Target, a peptidase C51 domain-containing protein from Sphingomonadaceae: MTTASLAWMTYALQLIGLREVPGPGNSAVIAGWLKGLKAWWFDDATPWCGVFVGHVLQKAGFALPKHWYRAKGWLDWGRACQPAYGAVCILDRDGGGHVFFVMKVSKNFVWGVGGNQGDKVCEAKFDRARVLGFRWPATLALPTALVLIADGGGALSRNEA

Starting antibody Fv, numbered sequentially along each chain: VH: QVQLVQSGAEVKKPGASVKVSCKASGYTDTDSLSNWMRQAPGQGLEWMGWIYIKAGVTTYADKFQGRVTFTLDTSISTAYMELSRLRSDDTAVYYCARKSEGTPNLIFGYWGQGTLVTVSS VL: DVVMTQSPLSLPVTLGQPASISCRSSQSLLDSFGLTLLHWYLQKPGQSPQLLIYLADTRASGVPDRFSGSGSGTDFTLKISRVEAEDVGVYYCMQAFELPFTFGQGTKLEIK

Backbone model:
Amino acid sequence: MTTASLAWMTYALQLIGLREVPGPGNSAVIAGWLKGLKAWWFDDATPWCGVFVGHVLQKAGFALPKHWYRAKGWLDWGRACQPAYGAVCILDRDGGGHVFFVMKVSKNFVWGVGGNQGDKVCEAKFDRARVLGFRWPATLALPTALVLIADGGGALSRNEA
Amino acid sequence: QVQLVQSGAEVKKPGASVKVSCKASGYTDTDSLSNWMRQAPGQGLEWMGWIYIKAGVTTYADKFQGRVTFTLDTSISTAYMELSRLRSDDTAVYYCARKSEGTPNLIFGYWGQGTLVTVSS
Amino acid sequence: DVVMTQSPLSLPVTLGQPASISCRSSQSLLDSFGLTLLHWYLQKPGQSPQLLIYLADTRASGVPDRFSGSGSGTDFTLKISRVEAEDVGVYYCMQAFELPFTFGQGTKLEIK
């Protein structure tokens, strides 16, 4: 059994393995994403989890929220939805938030592809208690909710932006 | 040492299905895509799609949508490509491919040895 | 679909001499990440393709330094500074910018 593809998830999966590299090369990659998002302001301190999600959705042709550069700025993007493959998930964290695309969900955990998850684009596992919301593109029909999987092993991510 | 080992050559009649396997050994990166390509005799390469190893999510090239299915058996590190309603112009060598460690996806650092599928009446 | 056009399609080369293969895309392959999503593969006779160059100009592991890639936007070049007998085969460029991902027609390199 396979989940049907979504255009933005295809782009997100293509980017798995892209890393934040210390130094000028790293700044050039993030600056390229900001330029594509038409950000007239940016600096090295900009959390790139929102930049990653914004880039992927913009490439897929969707409008972005006003505050796309902030993880919690995604809470007012699109429509609220149940946990679904490809939904934008917003997490709470000390001093801000985190944002990524949902892959799968269990009773206690959510897995997703995001930027700045261990300083790279990858799939990571998060405690579901941290979830602030799931969002879906406003122009598309609401998705089929994910069937819960068993809670799995694996380290929870605590190193994200 | 990383190897992608594919199942053996097959001869099929029009209208049948074929299922090609691709077993990975020495490959530990679960954040990779298993890509599928084909090459008709004397022709170039054609991308058919991928399956994401970690989650089983598929992307199919439009040309093959509705006729191809990618699946996984992670217990034996094997990806599968099944092509249905075969036609004579499906005669080709079919390849699986994956990225090298440390590179982004869609940079095919490892290729299977290829599986010849011949479709003849 | 992005069309990838290679030239020449047939490239006879004297052993030890340089070779140059051109690849042109119907649209820019530079993504908003600053990456050029263009890769080069070699298929030696009777073998699977193997990666030579990725992201336009980066040599894959184990590829000799006589191979180099260059290009920007829509025009890309693979160069071999001194052709050796083991370089015989068909060279393909591939774009990974937009679905469906597409290959050039191939350039068959032969020793004359």

All structures and binding effects described here are computed predictions, not measurements.

## Mutant 1: VH N105K

VH Asn105, in CDR-H3, hydrogen-bonds to the backbone of target Leu13 and rests against Gln14. What does lysine do here?

Prediction: The edit is strongly deleterious, and the starting design remains the reference. No reliable binding pose emerges, probably because lysine cannot reproduce the short amide's bond to the target backbone.

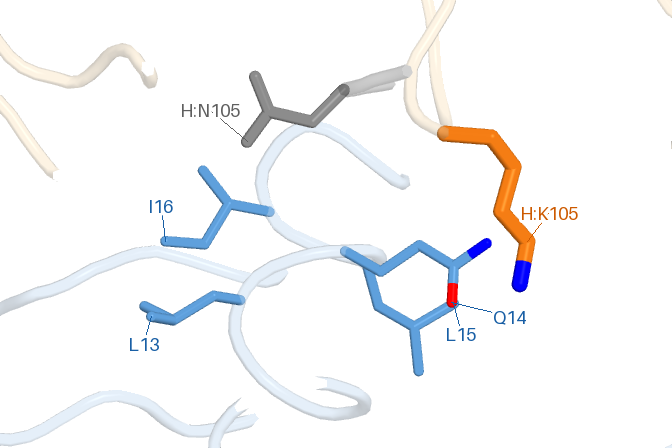
VH N105K overlaid on the reference pose near target Leu13 to Ile16, with the old side chain gray, the new one orange and the target blue. In every panel, a dashed line is a polar contact in that particular model; the text counts only contacts that most of the models share.

## Mutant 2: VL F33L

In CDR-L1, VL Phe33 touches target Leu15, Trp33 and His55. How does leucine compare?

Prediction: Leucine is highly beneficial, and this mutant becomes the reference. It keeps only the His55 contact, while VH Leu106 gains a backbone-to-backbone hydrogen bond with target Gln14. A smaller hydrophobic group may let CDR-H3 settle more closely.

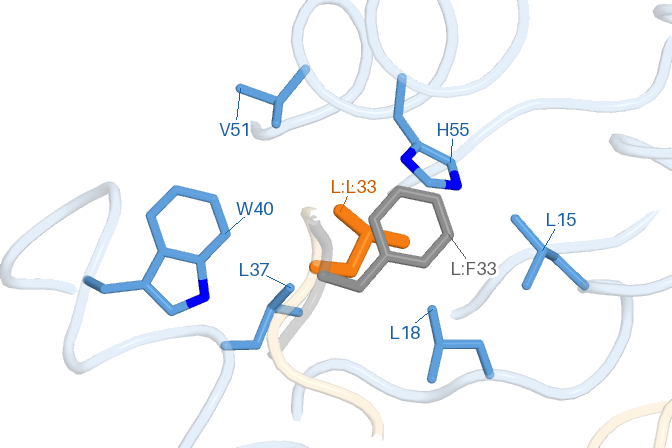
VL F33L near target Leu15, Val51 and His55, overlaid in the mutant's pose.

## Mutant 3: VL D31M

VL Asp31, also in CDR-L1, lies against target His55. What follows from placing methionine there?

Prediction: The swap is very harmful, leaving no dependable pose. A short, acidic side chain may suit the neighboring histidine better than a long, nonpolar one.

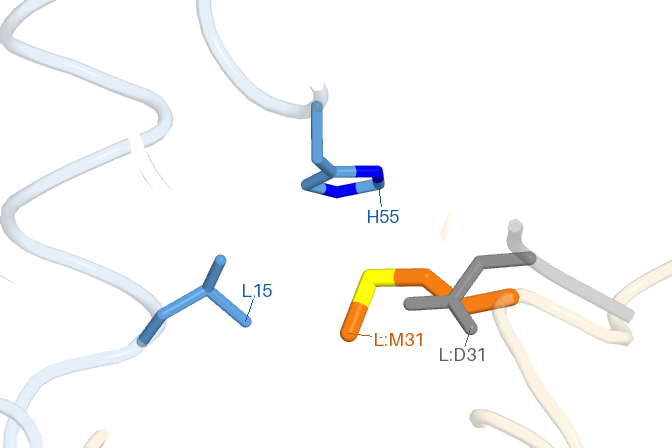
VL D31M overlaid on the reference pose, beside target Leu15 and His55.

## Mutant 4: VL L33R

VL Leu33 contacts target His55. What if it becomes arginine?

Prediction: Arginine is strongly deleterious, and the complex cannot be modelled with confidence. Its charge is probably hard to accommodate in this largely hydrophobic patch.

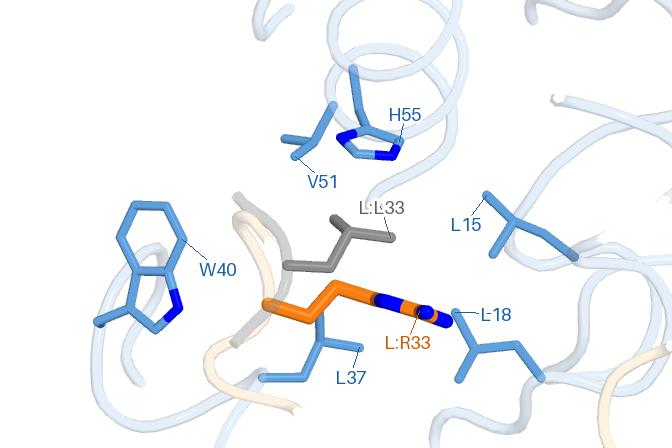
VL L33R overlaid on the reference pose, near target Leu15, Leu37 and His55.

## Mutant 5: VH Y52Q + P104Y

VH Tyr52 (CDR-H2) covers target Leu13, Ile16 and Met103 and hydrogen-bonds to Glu123. VH Pro104 (CDR-H3) touches target Leu18. How do glutamine and tyrosine fare in their places?

Prediction: Together they are very harmful, with no convincing pose. Losing the aromatic packing or the proline's hold on loop shape could each be responsible.

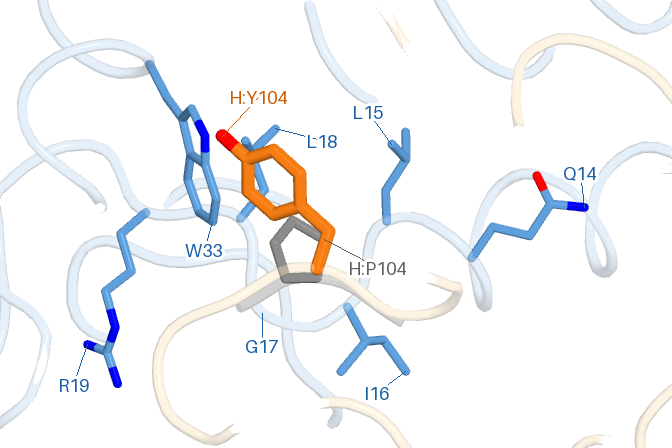
VH P104Y overlaid on the reference pose, near target Gln14 to Arg19.

## Mutant 6: VL L33Y

What happens when tyrosine replaces VL Leu33 against target His55?

Prediction: The effect is severely deleterious, and the binder's placement becomes uncertain. As with phenylalanine, the ring may be too bulky, and its hydroxyl adds a polar group to satisfy.

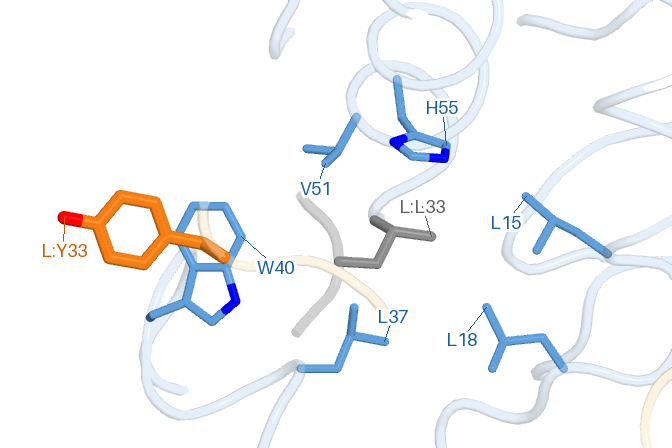
VL L33Y overlaid on the reference pose, near target Leu15, Trp40 and His55.

## Mutant 7: VH L33F + VL A60F

VH Leu33 (CDR-H1) touches target Leu13, whereas VL Ala60 (CDR-L2) makes no consistent contact. What does phenylalanine at both sites do?

Prediction: The pair is very harmful and yields no trustworthy pose. Crowding near target Leu13 is plausible, though the VL edit may also contribute.

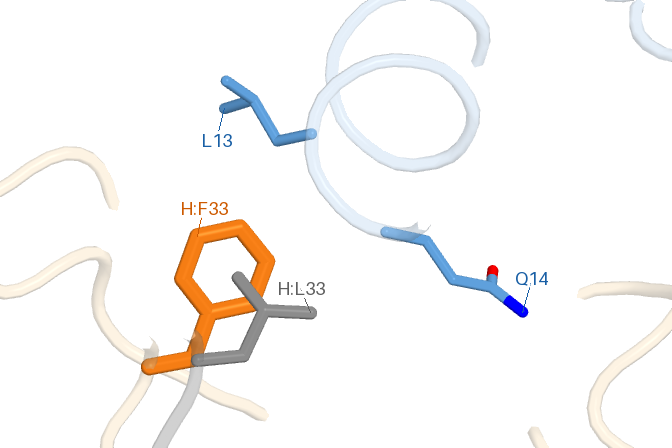
VH L33F beside target Leu13 and Gln14.

## Mutant 8: VH K99A

VH Lys99, in CDR-H3, only grazes target Ile16. What comes of trimming it to alanine?

Prediction: The edit is helpful and joins the reference. Alanine makes no lasting contact, but target Gln14 gains packing from VH Leu33 and a hydrogen bond from VH Trp50, while VL Leu55 reaches target Val29. Removing a long, charged side chain may let its neighbors close in.

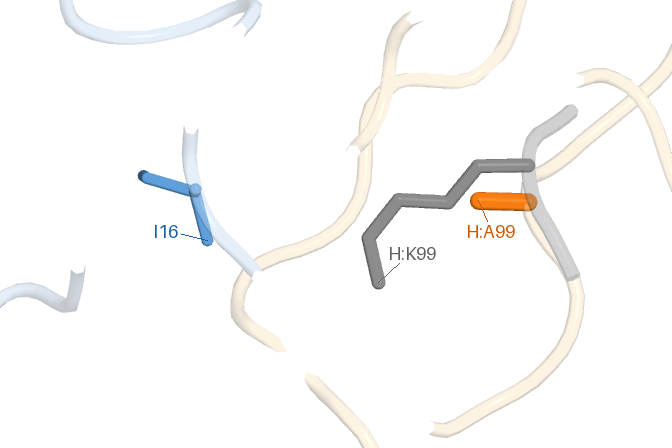
VH K99A beside target Ile16.

## Mutant 9: VL S32R + F101V

VL Ser32 (CDR-L1) hydrogen-bonds to target His55, and VL Phe101 (CDR-L3) leans on target Gln14. How do arginine and valine compare?

Prediction: This combination is strongly deleterious. Arginine touches target Gln58 instead of His55, and valine has no stable contact. VH Leu33 also loses target Gln14, and VH Trp50 loses its hydrogen bond there. Disruption at either Gln14 or His55 could explain the result.

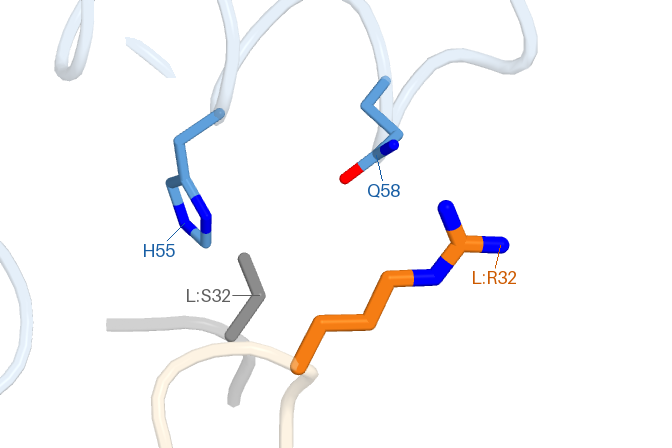
VL S32R with target His55 and Gln58.

## Mutant 10: VH L106T + VL L55I

VH Leu106 (CDR-H3) holds target Gln14 through packing and a backbone hydrogen bond, while VL Leu55 (CDR-L2) meets target Val29. What do threonine and isoleucine change?

Prediction: Jointly they are very harmful. Threonine keeps the packing but loses the bond, isoleucine only brushes Val29, and the bond from VH Trp50 to Gln14 disappears. Both new side chains branch close to the backbone, which may disturb the fit.

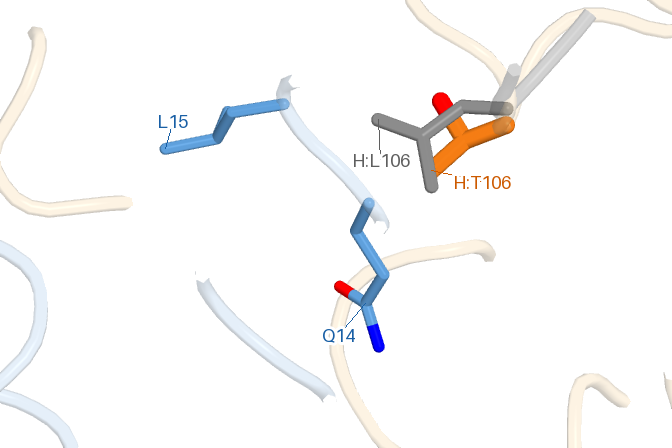
VH L106T with target Gln14 and Leu15.

## Mutant 11: VH E101Y

VH Glu101 sits in CDR-H3 without a persistent target contact. What is the effect of tyrosine?

Prediction: It is roughly neutral, so the reference stands. Tyrosine finds no regular partner either, which may explain the tolerance. VL Leu55 loses its contact with target Val29 at little apparent cost.

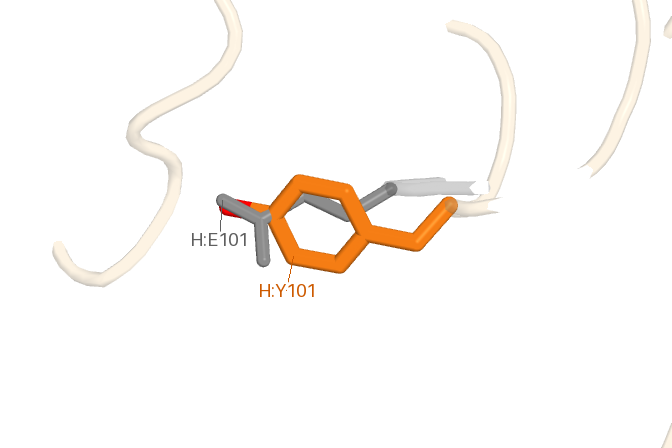
VH E101Y, with no target residue near enough to draw.

## Mutant 12: VL L33R

With VH Ala99 in place, VL Leu33 touches both target Trp33 and His55. How does arginine fare in this setting?

Prediction: It is again highly deleterious, without a reliable pose. The likely mismatch of charge and size persists in both backgrounds.

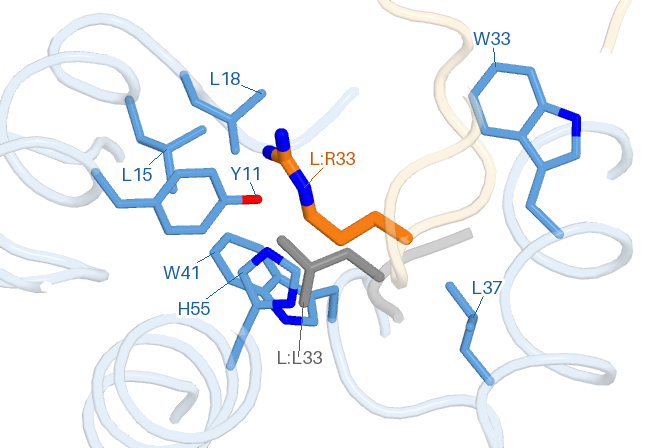
VL L33R among target Leu15, Trp33, Leu37 and His55.

## Mutant 13: VL L55W

VL Leu55 rests on target Val29. What if it grows to tryptophan?

Prediction: The edit is very harmful. Tryptophan makes no consistent contact, and target Gln14 loses VH Leu33 packing and the VH Trp50 hydrogen bond. Since the Val29 contact seems dispensable in mutant 11, the large ring probably hurts by shifting the wider interface.

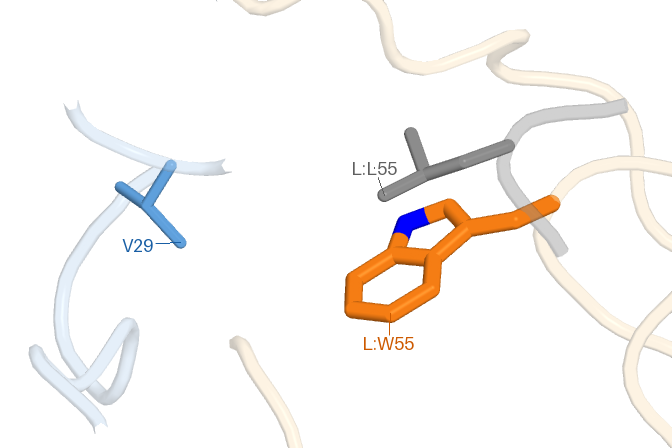
VL L55W with target Val29.

## Mutant 14: VH D31Q + K54R

VH Asp31 (CDR-H1) touches target Ile16 and hydrogen-bonds to the backbone of target Glu123, bringing two negative charges close. VH Lys54 (CDR-H2) also lies against Glu123. What do glutamine and arginine do?

Prediction: The pair is beneficial and enters the reference. Glutamine keeps the backbone bond and nestles against Glu123, while arginine forms a salt bridge with it, despite approaching the positive target Lys104. Relieved repulsion, the salt bridge or both may account for the gain.

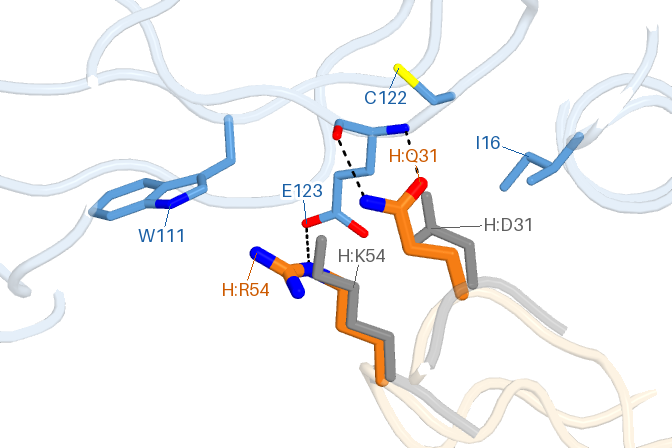
VH D31Q + K54R with target Ile16, Trp111, Cys122 and Glu123.

## Mutant 15: VH Y52I + VL L35F

VH Tyr52 still engages target Leu13, Ile16, Met103 and Glu123, and VL Leu35 (CDR-L1) contacts target Leu18. What happens with isoleucine and phenylalanine?

Prediction: The result is severely deleterious, with no well-defined pose. Isoleucine lacks tyrosine's ring and hydroxyl, a likely cost, although crowding at VL 35 is also possible.

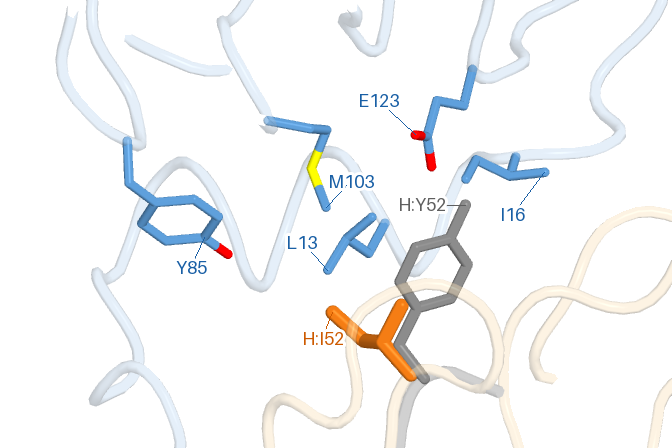
VH Y52I overlaid on the reference pose, near target Leu13, Ile16, Met103 and Glu123.

## Mutant 16: VH Q31D + VL L33F

VH Gln31 touches target Glu123 and bonds to its backbone, while VL Leu33 meets target Trp33 and His55. What does restoring both starting residues do?

Prediction: It is harmful, and the reference is kept. Aspartate again puts negative charge near Glu123. Phenylalanine spreads onto target Gly32, Gly36 and Leu37, but VL Ser32 loses its hydrogen bond to His55. The broader packing apparently fails to offset these costs.

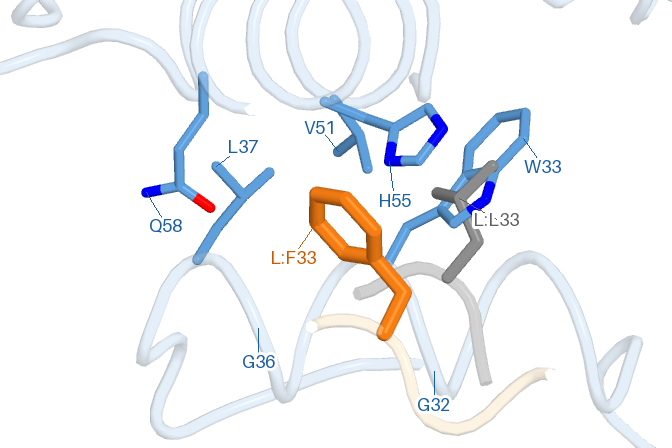
VL L33F among target Gly32, Trp33, Gly36, Leu37 and His55.

## What the predictions favor

The best design carries VH D31Q + K54R + K99A and VL F33L, a set predicted to be highly beneficial relative to the start, with a confidently modelled interface.

Its sequence: VH: QVQLVQSGAEVKKPGASVKVSCKASGYTDTQSLSNWMRQAPGQGLEWMGWIYIRAGVTTYADKFQGRVTFTLDTSISTAYMELSRLRSDDTAVYYCARASEGTPNLIFGYWGQGTLVTVSS VL: DVVMTQSPLSLPVTLGQPASISCRSSQSLLDSLGLTLLHWYLQKPGQSPQLLIYLADTRASGVPDRFSGSGSGTDFTLKISRVEAEDVGVYYCMQAFELPFTFGQGTKLEIK

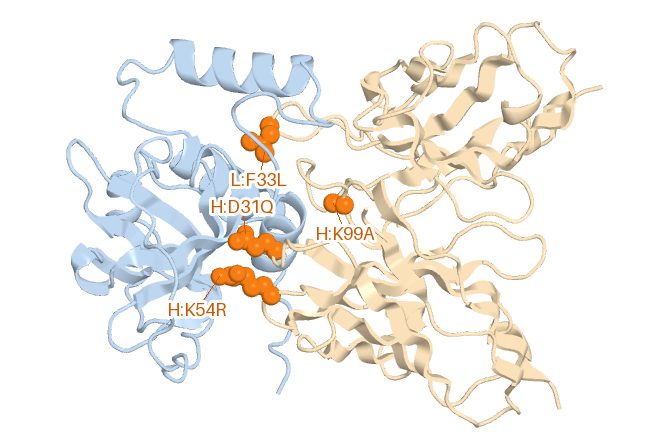
The final complex, with the target pale blue, the binder pale orange and side chains that differ from the start as orange spheres.

The predictions favor a close grip on target Leu13 to Leu18, especially Gln14. VH Asn105 and Leu106 hydrogen-bond to the target backbone, VH Trp50 bonds to Gln14, and VH Leu33 and VL Phe101 supply hydrophobic packing. A small residue at VH 99 appears to help this arrangement.

Around target Glu123, they favor aromatic, hydrogen-bonding VH Tyr52, with a neutral amide at VH 31 paired with arginine at VH 54. Around target His55, they favor short, polar VL Asp31 and Ser32 beside a compact leucine at VL 33.

They argue against arginine or aromatic rings at VL 33, methionine at VL 31, tryptophan at VL 55 and lysine at VH 105. Replacing VH Tyr52 or Leu106, or placing an acid at VH 31, also looks unfavorable, though that evidence comes only from paired edits.